# Reshaping an antibody interface against a DUF6916 protein

The target was a DUF6916 domain-containing protein from Xanthomonadales, possibly just one domain of it: MNIAIHEISADTFANLGDGTIDIARADGSRLSLRLHGVSPLGAHGPRPVPPFSAILIAPDGTQLAQGVYALEHPTLGQLELFLVPIAPKDGQPAYEIVFN

The starting binder was an antibody Fv: VH: EVQLVESGGGLVQPGGSLRLSCAASGFGYGFYLDSWVRQAPGKGLEWVASILEQFGYTDYADSVKGRFTISADTSKNTAYLQMNSLRAEDTAVYYCARLELPPNAITLWGQGTLVTVSS VL: DIQMTQSPSSLSASVGDRVTITCRASQDVYNYLAWYQQKPGKAPKLLIYSASSLQSGVPSRFSGSGSGTDFTLTISSLQPEDFATYYCQQSFYLRLTFGQGTKVEIK

The predicted pose of the binder on its target:
């Protein structure tokens, strides 16, 4: 099932079953990211749901630069989202997705 | 071929404002950051700001944060840099630049527009 | 922010010389490193992306190497038209940062 990006809320991410979401790569490989947390952002954005950010933890050695990636989850379906690398969390590579 | 053309540069007094425009001659394929990069006379390149409007991302160099605002009008294929509270150290040639994602490199540069901040 | 430090800040060389310019990132940027050439009065031009990939239309005497924090741009046989300033730039992180530049002068 593919959820529309305008329908994604902080609760959508907070309620991921196993707390993971995958990047499907062009070579057929998959990279699993683990949800670290979700934070509300300030004023209401252009979407009907309140803005928030999600922090994802990647496996050691992950080398994703800022970019648009295809993410997949059994509940969310397939999404193109902009990931930005941030400072590591607990020594692990970390990424932010902002939903305005 | 897509080309970037800056406009809006000129002479302005300290404390003044200018608005720069970066018009693209067509839509590129894929995703990209529209960026402003400046170069003071005789100096190196300094990133100023970037925008990826579709995802609501903007960011600024610390030297301009709070004074400059980057924006985009996708219907006009144009990015803007609003520069307020200008200082002498803002004097530079301002380039618009398009960083493609991938390959995460600036593949398009405009010709540059000169901003001079002087009494 | 990621600091990008180039060496040397300037150099002089003769036509035909092998020229090497280095770039060091303050943090791991993996292979997300680009090199640009800028001639006086002109906009920069992309030479190398992804640390070692040659941009279309760039002469094969230019090459890039390195990964992580240490990168090198090499001109295998310097030509008169290679008089320019060269910049490295990381694009792994959102806030783009450039090296200070290396000015190459022809003797």
């Amino acid at each position: 099932m593919n959820i529309a990006i305008h329908e994604i809320s902080a609760d959508t991410f907070a309620n991921l079953g196993d707390g993971t979401i995958d990047i499907a790569r062009a070579d057929g490989s998959r990279l699993s990211l683990r949800l670290h947390g979700v934070s509300p952002l300030g004023a209401h954005g252009p979407r009907p749901v309140p803005p928030f950010s999600a922090i994802l933890i990647a496996p050691d050695g992950t080398q994703l630069a800022q970019g648009v990636y295809a993410l997949e989850h059994p509940t969310l379906g397939q999404l193109e989202l902009f990931l930005v690398p941030i400072a590591p969390k607990d020594g692990q590579p970390a990424y932010e997705i902002v939903f305005n | 071929e897509v080309q970037l053309v800056e406009s809006g540069g000129g002479l302005v007094q300290p404390g003044g404002s200018l608005r720069l425009s970066c018009a693209a001659s067509g839509f590129g394929y894929g995703f990209y950051l529209d960026s402003w990069v400046r170069q003071a006379p005789g100096k190196g390149l300094e990133w100023v700001a970037s925008i990826l409007e579709q995802f609501g991302y903007t960011d600024y160099a610390d030297s301009v944060k709070g004074r400059f605002t980057i924006s985009a009008d996708t219907s006009k294929n144009t990015a803007y840099l609003q520069m307020n509270s200008l200082r002498a150290e803002d004097t530079a040639v301002y380039y618009c630049a398009r960083l493609e994602l991938p390959p995460n490199a600036i593949t398009l540069w405009g010709q540059g527009t000169l901003v001079t901040v002087s009494s | 922010d990621i600091q990008m430090t180039q060496s040397p800040s300037s150099l002089s060389a003769s036509v035909g010389d092998r020229v090497t310019i280095t770039c060091r990132a303050s943090q791991d940027v993996y292979n997300y490193l680009a090199w640009y050439q800028q001639k006086p009065g002109k906009a920069p031009k992309l030479l190398i992306y992804s640390a070692s990939s040659l941009q279309s239309g760039v002469p094969s005497r230019f090459s890039g190497s390195g990964s992580g924090t240490d990168f090198t741009l090499t001109i295998s046989s310097l030509q008169p038209e290679d008089f320019a300033t060269y910049y490295c730039q990381q694009s792994f992180y959102l806030r783009l940062t450039f090296g200070q530049g290396t000015k190459v002068e022809i003797k």

The site combined a strand surface, including Val68, Phe82 and Val84, with the loop from Gln63 to Gln66. VH covered most of the strand surface, while VL lay along the loop. Binder residues are marked VH or VL and numbered sequentially along each chain; unmarked residues are the target's. Every structure and binding outcome here was computed, not measured.

## VL Y93D

VL Tyr93 lay against Pro85 and hydrogen-bonded to Gln66 through its backbone. As a result of the substitution, predicted affinity rose over the starting design, and Y93D was carried forward. VL Asp93 only grazed Gln66. VL Leu94 gained a backbone hydrogen bond to Gln66 while VL Ser91 lost one, so the contacts did not explain the gain.

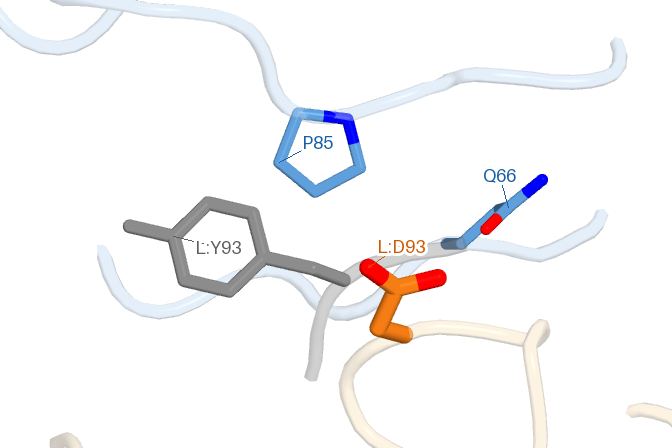
VL Y93D beside Gln66 and Pro85, with the old side chain gray, the new one orange and target residues blue. Each close-up shows one of several predicted models, with close polar atoms joined by dashes; the discussion ignores those that don't recur across predictions.

## VL Y32L and VL L94I

VL Tyr32 rested on Ala65, and VL Leu94 touched Gln66 and Phe82. For this pair, the model expected binding to fall sharply. The mutant could not be placed reliably, leaving the loss of the ring and the altered branching equally suspect.

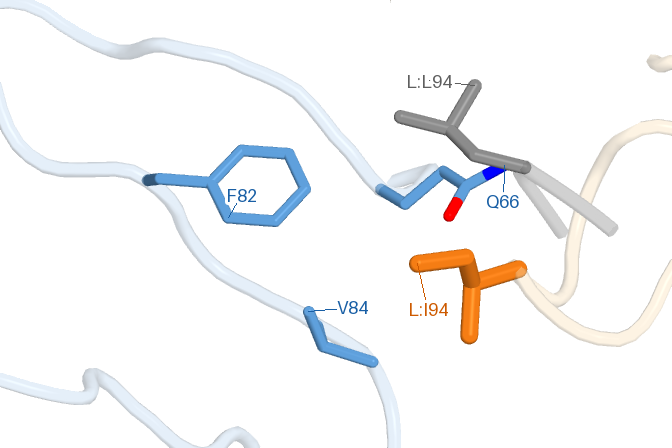
VL L94I with Gln66, Phe82 and Val84.

## VH F31Y

VH Phe31 contacted Val68 and Glu80. Once tyrosine was introduced, the modelled interaction weakened. The ring kept both contacts and added a hydrogen bond to Glu80, which perhaps failed to repay the cost of stripping water from a hydroxyl and a carboxylate.

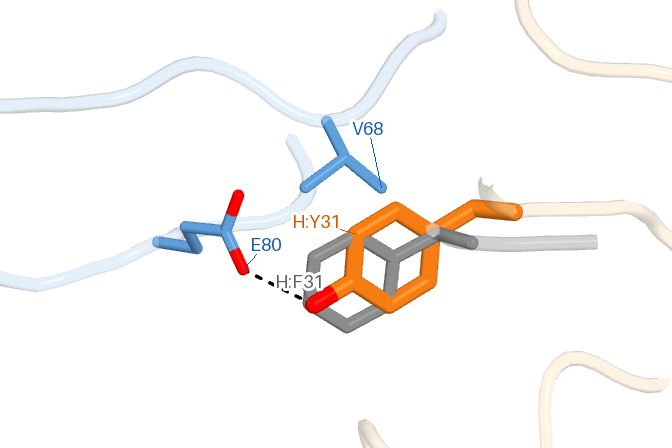
VH F31Y with Val68 and Glu80.

## VH F55L and VL Y30F

VH Phe55 nestled among Ile5, Val68, Glu80, Leu81 and Phe82, while VL Tyr30 touched Gln63. The mutant was predicted to bind much more weakly than the best design so far. No dependable complex emerged. Losing the well-surrounded VH ring seemed the likelier cause, though the substitutions were not separated.

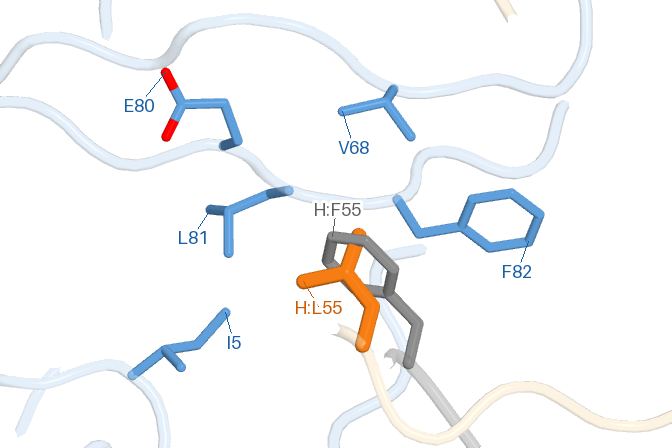
VH F55L among Ile5, Val68, Glu80, Leu81 and Phe82.

## VH G56M and VL L94V

VH Gly56 only brushed Asn100; VL Leu94 touched Gln66 and Phe82. With these substitutions, computed affinity increased, and both were kept. VH Met56 reached Pro46 and Asn100, with a backbone hydrogen bond to the latter. VL Val94 traded Phe82 for Val84 and lost its backbone bond to Gln66, while VH Tyr57 regained Val84 and Val98. Filling space at the edge of the site may have helped, as may the shorter VL side chain.

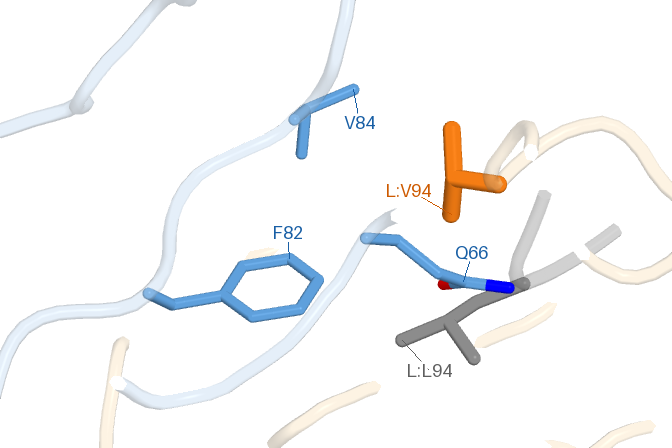
VL L94V with Gln66, Phe82 and Val84.

## VL Y32L and VL V94Q

VL Tyr32 still covered Ala65, and VL Val94 touched Gln66 and Val84. Here the model expected binding to fall. VL Leu32 retained Ala65, but VL Gln94 kept only Val84, and VH Met56 left Pro46. Y32L had now appeared in two losses, suggesting, without proving, that a flat ring suited Ala65 better.

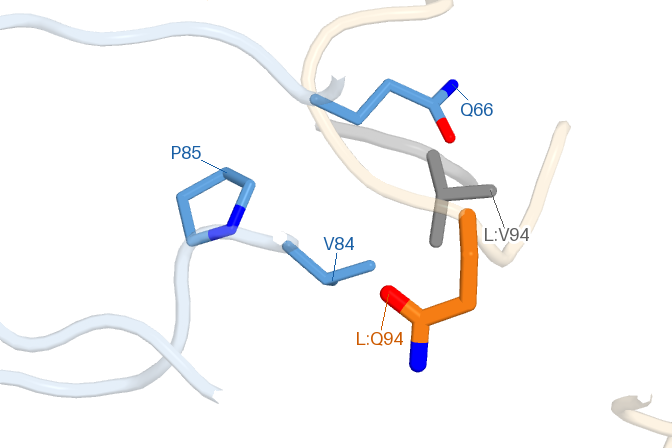
VL V94Q with Gln66, Val84 and Pro85.

## VH F31V and VL S91K

VH Phe31 lay against Val68 and Glu80, and the VL Ser91 backbone hydrogen-bonded to Gln66. Once both were replaced, the predicted interaction weakened greatly. The binding geometry was too uncertain to read. Valine may have been too short, or lysine too bulky and charged for its place near Gln66.

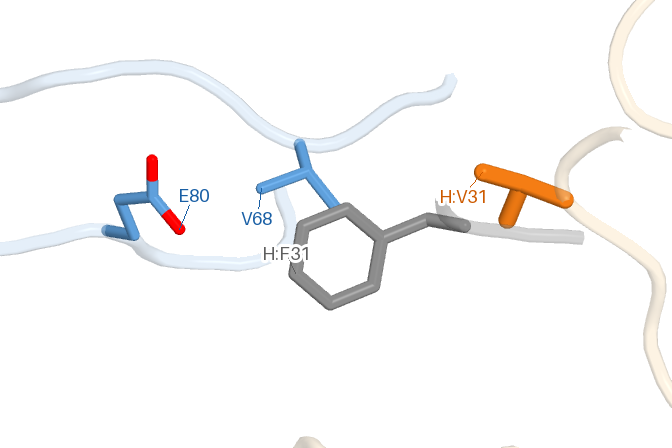
VH F31V with Val68 and Glu80.

## VH N104F

The VH Asn104 side chain hydrogen-bonded to the Gln66 backbone. Against the best design so far, the phenylalanine mutant was predicted to bind more weakly. Its ring scarcely reached Gln66 and could not replace that bond, probably leaving a target backbone group without its partner.

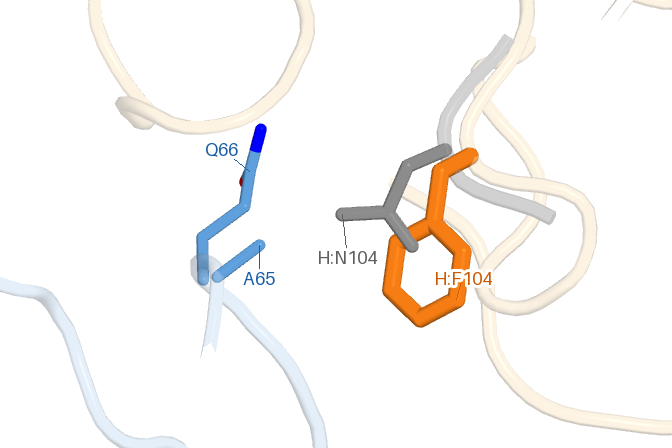
VH N104F beside Ala65 and Gln66.

## VH F55W and VL F92Y

VH Phe55 sat against Val68 and the Glu80 to Phe82 stretch. VL Phe92 touched Leu64, Ala65 and Pro85 and paired backbones with Gln66. As a result of the two substitutions, predicted affinity dropped. Yet both rings kept their contacts and added hydrogen bonds, VH Trp55 to the Glu80 backbone and VL Tyr92 to that of Leu64. The contacts offered no explanation, although the larger indole may have fitted awkwardly.

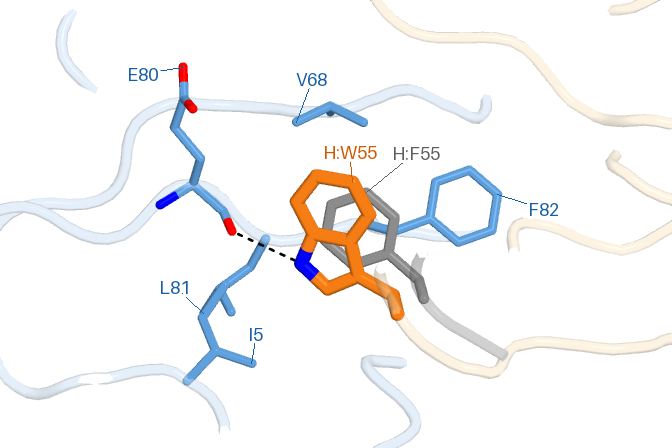
VH F55W among Ile5, Val68, Glu80, Leu81 and Phe82.

## VH L99Y and VL F92Y

VH Leu99 was only marginally in contact with Gln66, and VL Phe92 lay along Leu64, Ala65 and Pro85. For this mutant, binding was expected to decline. VL Tyr92 again bonded to the Leu64 backbone. VH Tyr99 pressed against Gln66 and hydrogen-bonded to it, while VL Ser91 lost its own bond there, so the new ring may have disturbed an already crowded spot.

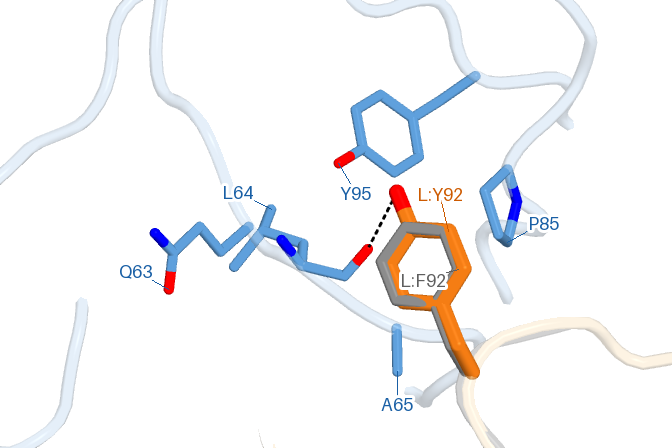
VL F92Y with Gln63, Leu64, Ala65, Pro85 and Tyr95.

## VH N104Q and VL F92Y

VH Asn104 and VL Phe92 both hydrogen-bonded to the Gln66 backbone, the first by its side chain and the second by its main chain. Once these substitutions were introduced, the modelled interaction strengthened, and both were carried forward. Both bonds survived, VL Tyr92 made no hydrogen bond to Leu64 this time, and VH Leu33 regained Phe82. The longer amide may have reached Gln66 more comfortably, but neither substitution was tested alone.

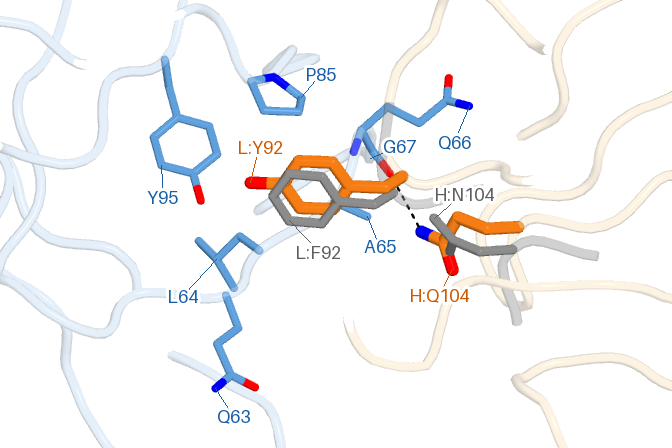
VL F92Y and VH N104Q with Leu64, Ala65, Gln66, Gly67 and Pro85.

## VH Y57I and VL Y30T

VH Tyr57 spanned Phe82, Val84 and Val98, and VL Tyr30 touched Gln63. This mutant was predicted to bind far more weakly than the best design so far. Its position on the target was unresolved. Isoleucine plausibly could not cover that broad hydrophobic patch, though the threonine may also have contributed.

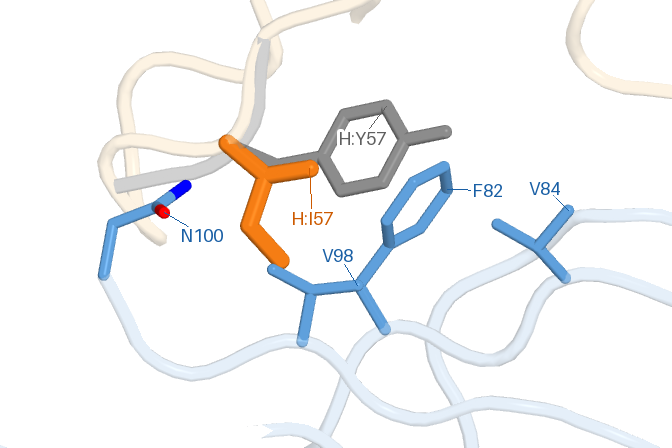
VH Y57I, with the mutant laid onto the earlier design's pose, beside Phe82, Val84, Val98 and Asn100.

## VH F55G and VL Y30Q

VH Phe55 occupied its niche by Val68 and Phe82, and VL Tyr30 remained against Gln63. With both replaced, computed affinity fell steeply. The Fv adopted a different pose, in which VH Gly55 made no lasting contact and VL Gln30 bonded to the Ala43 backbone. The VH ring had probably anchored the original orientation.

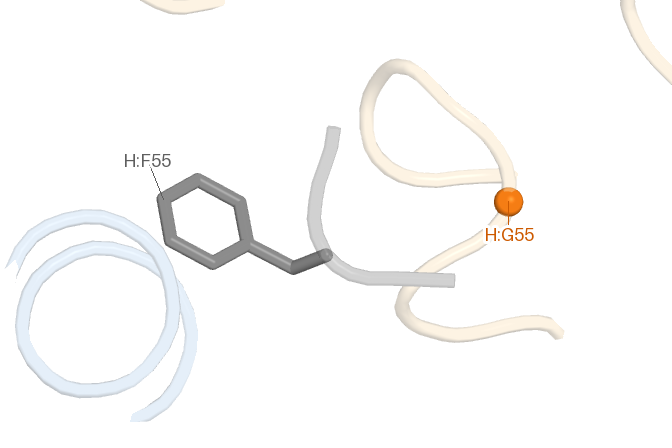
VH F55G, with the old binder laid onto the new pose and no target residue close enough to draw.

## VL Y30Q and VL V94S

VL Tyr30 contacted Gln63, and VL Val94 contacted Gln66 and Val84. For this pair, the model expected binding to hold roughly steady, and neither was adopted. VL Gln30 hydrogen-bonded to both the side chain and backbone of Gln63, while VL Ser94 only skimmed its neighbours. VH Met56 gained contacts as VH Leu101 lost them, so gains and losses may have cancelled. The tolerance of Y30Q here pointed to VH F55G as the previous mutant's problem.

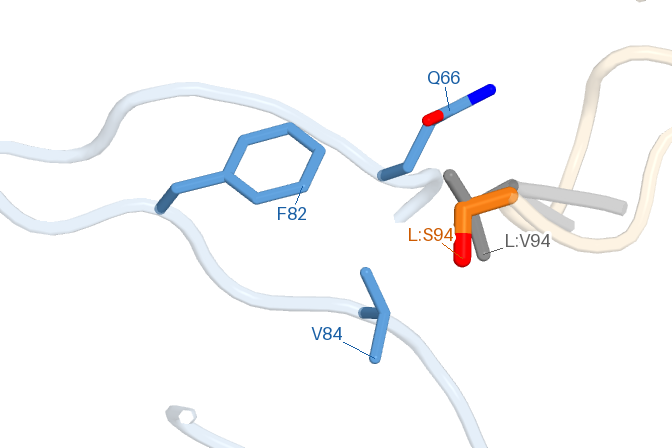
VL V94S with Gln66, Phe82 and Val84.

## VH Y29D

VH Tyr29 had no consistent contact with the target. Once aspartate was introduced, the predicted interaction persisted essentially unaltered, and the substitution was not kept. VH Asp29 also stayed clear of the target, which probably explained why so different a side chain mattered so little.

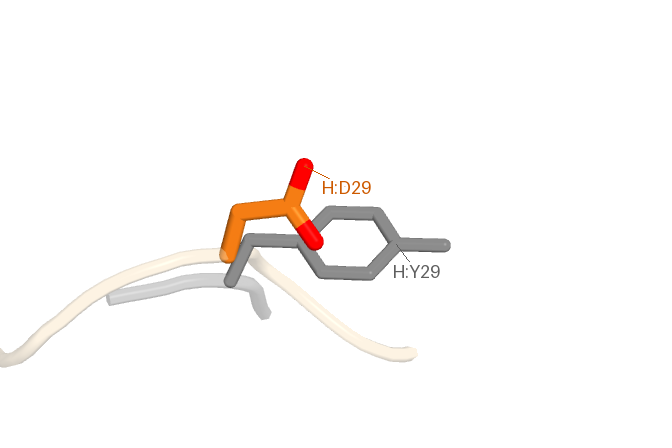
VH Y29D, with no target residue close enough to draw.

## VH F55L and VL V94I

VH Phe55 touched Ile5, Val68 and Glu80 through Phe82, and VL Val94 touched Gln66 and Val84. Compared with the best design so far, predicted binding was much weaker. VH Leu55 lost Ile5 but kept the rest, VL Ile94 added Phe82, and VH Leu101 and VL Asp93 both let go of Gln66. VH Leu55 and VL Ile94 had each appeared in an earlier large loss, so either could have been responsible.

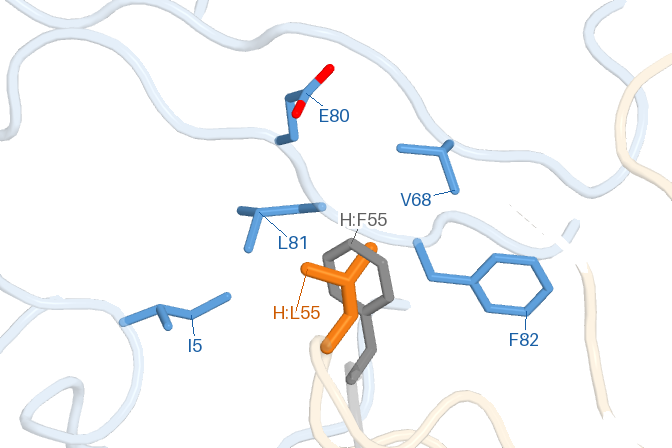
VH F55L among Ile5, Val68, Glu80, Leu81 and Phe82.

## The final design and what the target favored

The best design overall carried VH G56M and N104Q with VL F92Y, Y93D and L94V: VH: EVQLVESGGGLVQPGGSLRLSCAASGFGYGFYLDSWVRQAPGKGLEWVASILEQFMYTDYADSVKGRFTISADTSKNTAYLQMNSLRAEDTAVYYCARLELPPQAITLWGQGTLVTVSS VL: DIQMTQSPSSLSASVGDRVTITCRASQDVYNYLAWYQQKPGKAPKLLIYSASSLQSGVPSRFSGSGSGTDFTLTISSLQPEDFATYYCQQSYDVRLTFGQGTKVEIK

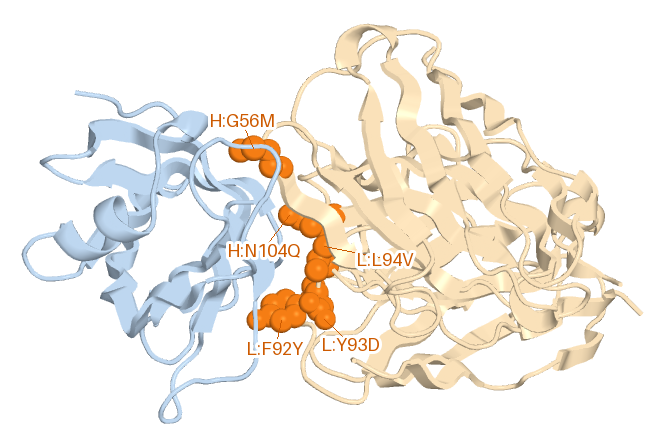
The whole final complex, with the target pale blue, the binder pale orange and side chains differing from the start as orange spheres.

It was predicted to bind far better than the starting Fv, although its modelled interface was only moderately certain.

On the strands, the predictions favored aromatic cover: VH Phe31 against Val68 and Glu80, VH Phe55 between Val68 and Phe82, and VH Tyr57 across Phe82, Val84 and Val98. VH Leu33, Leu52 and Leu101 completed the hydrophobic surround of Phe82, and VH Met56 extended the edge to Pro46, Arg47 and Asn100.

At the loop, they favored hydrogen bonds to Gln66, from an amide side chain at VH 104 and the backbone of VL 91 to 93. Rings at VL 32 and 92 covered Ala65, aspartate was preferred to tyrosine at VL 93, and a compact residue suited VL 94. VL 30 appeared to accept glutamine, and VH 29 seemed indifferent.

The predictions argued against shrinking the VH rings, replacing VH Phe55 at all, removing the VH 104 amide, or crowding Gln66 with bulky side chains, though much of that evidence came from paired substitutions. They also gave no reason to chase extra hydrogen bonds, which repeatedly appeared in mutants expected to bind more weakly.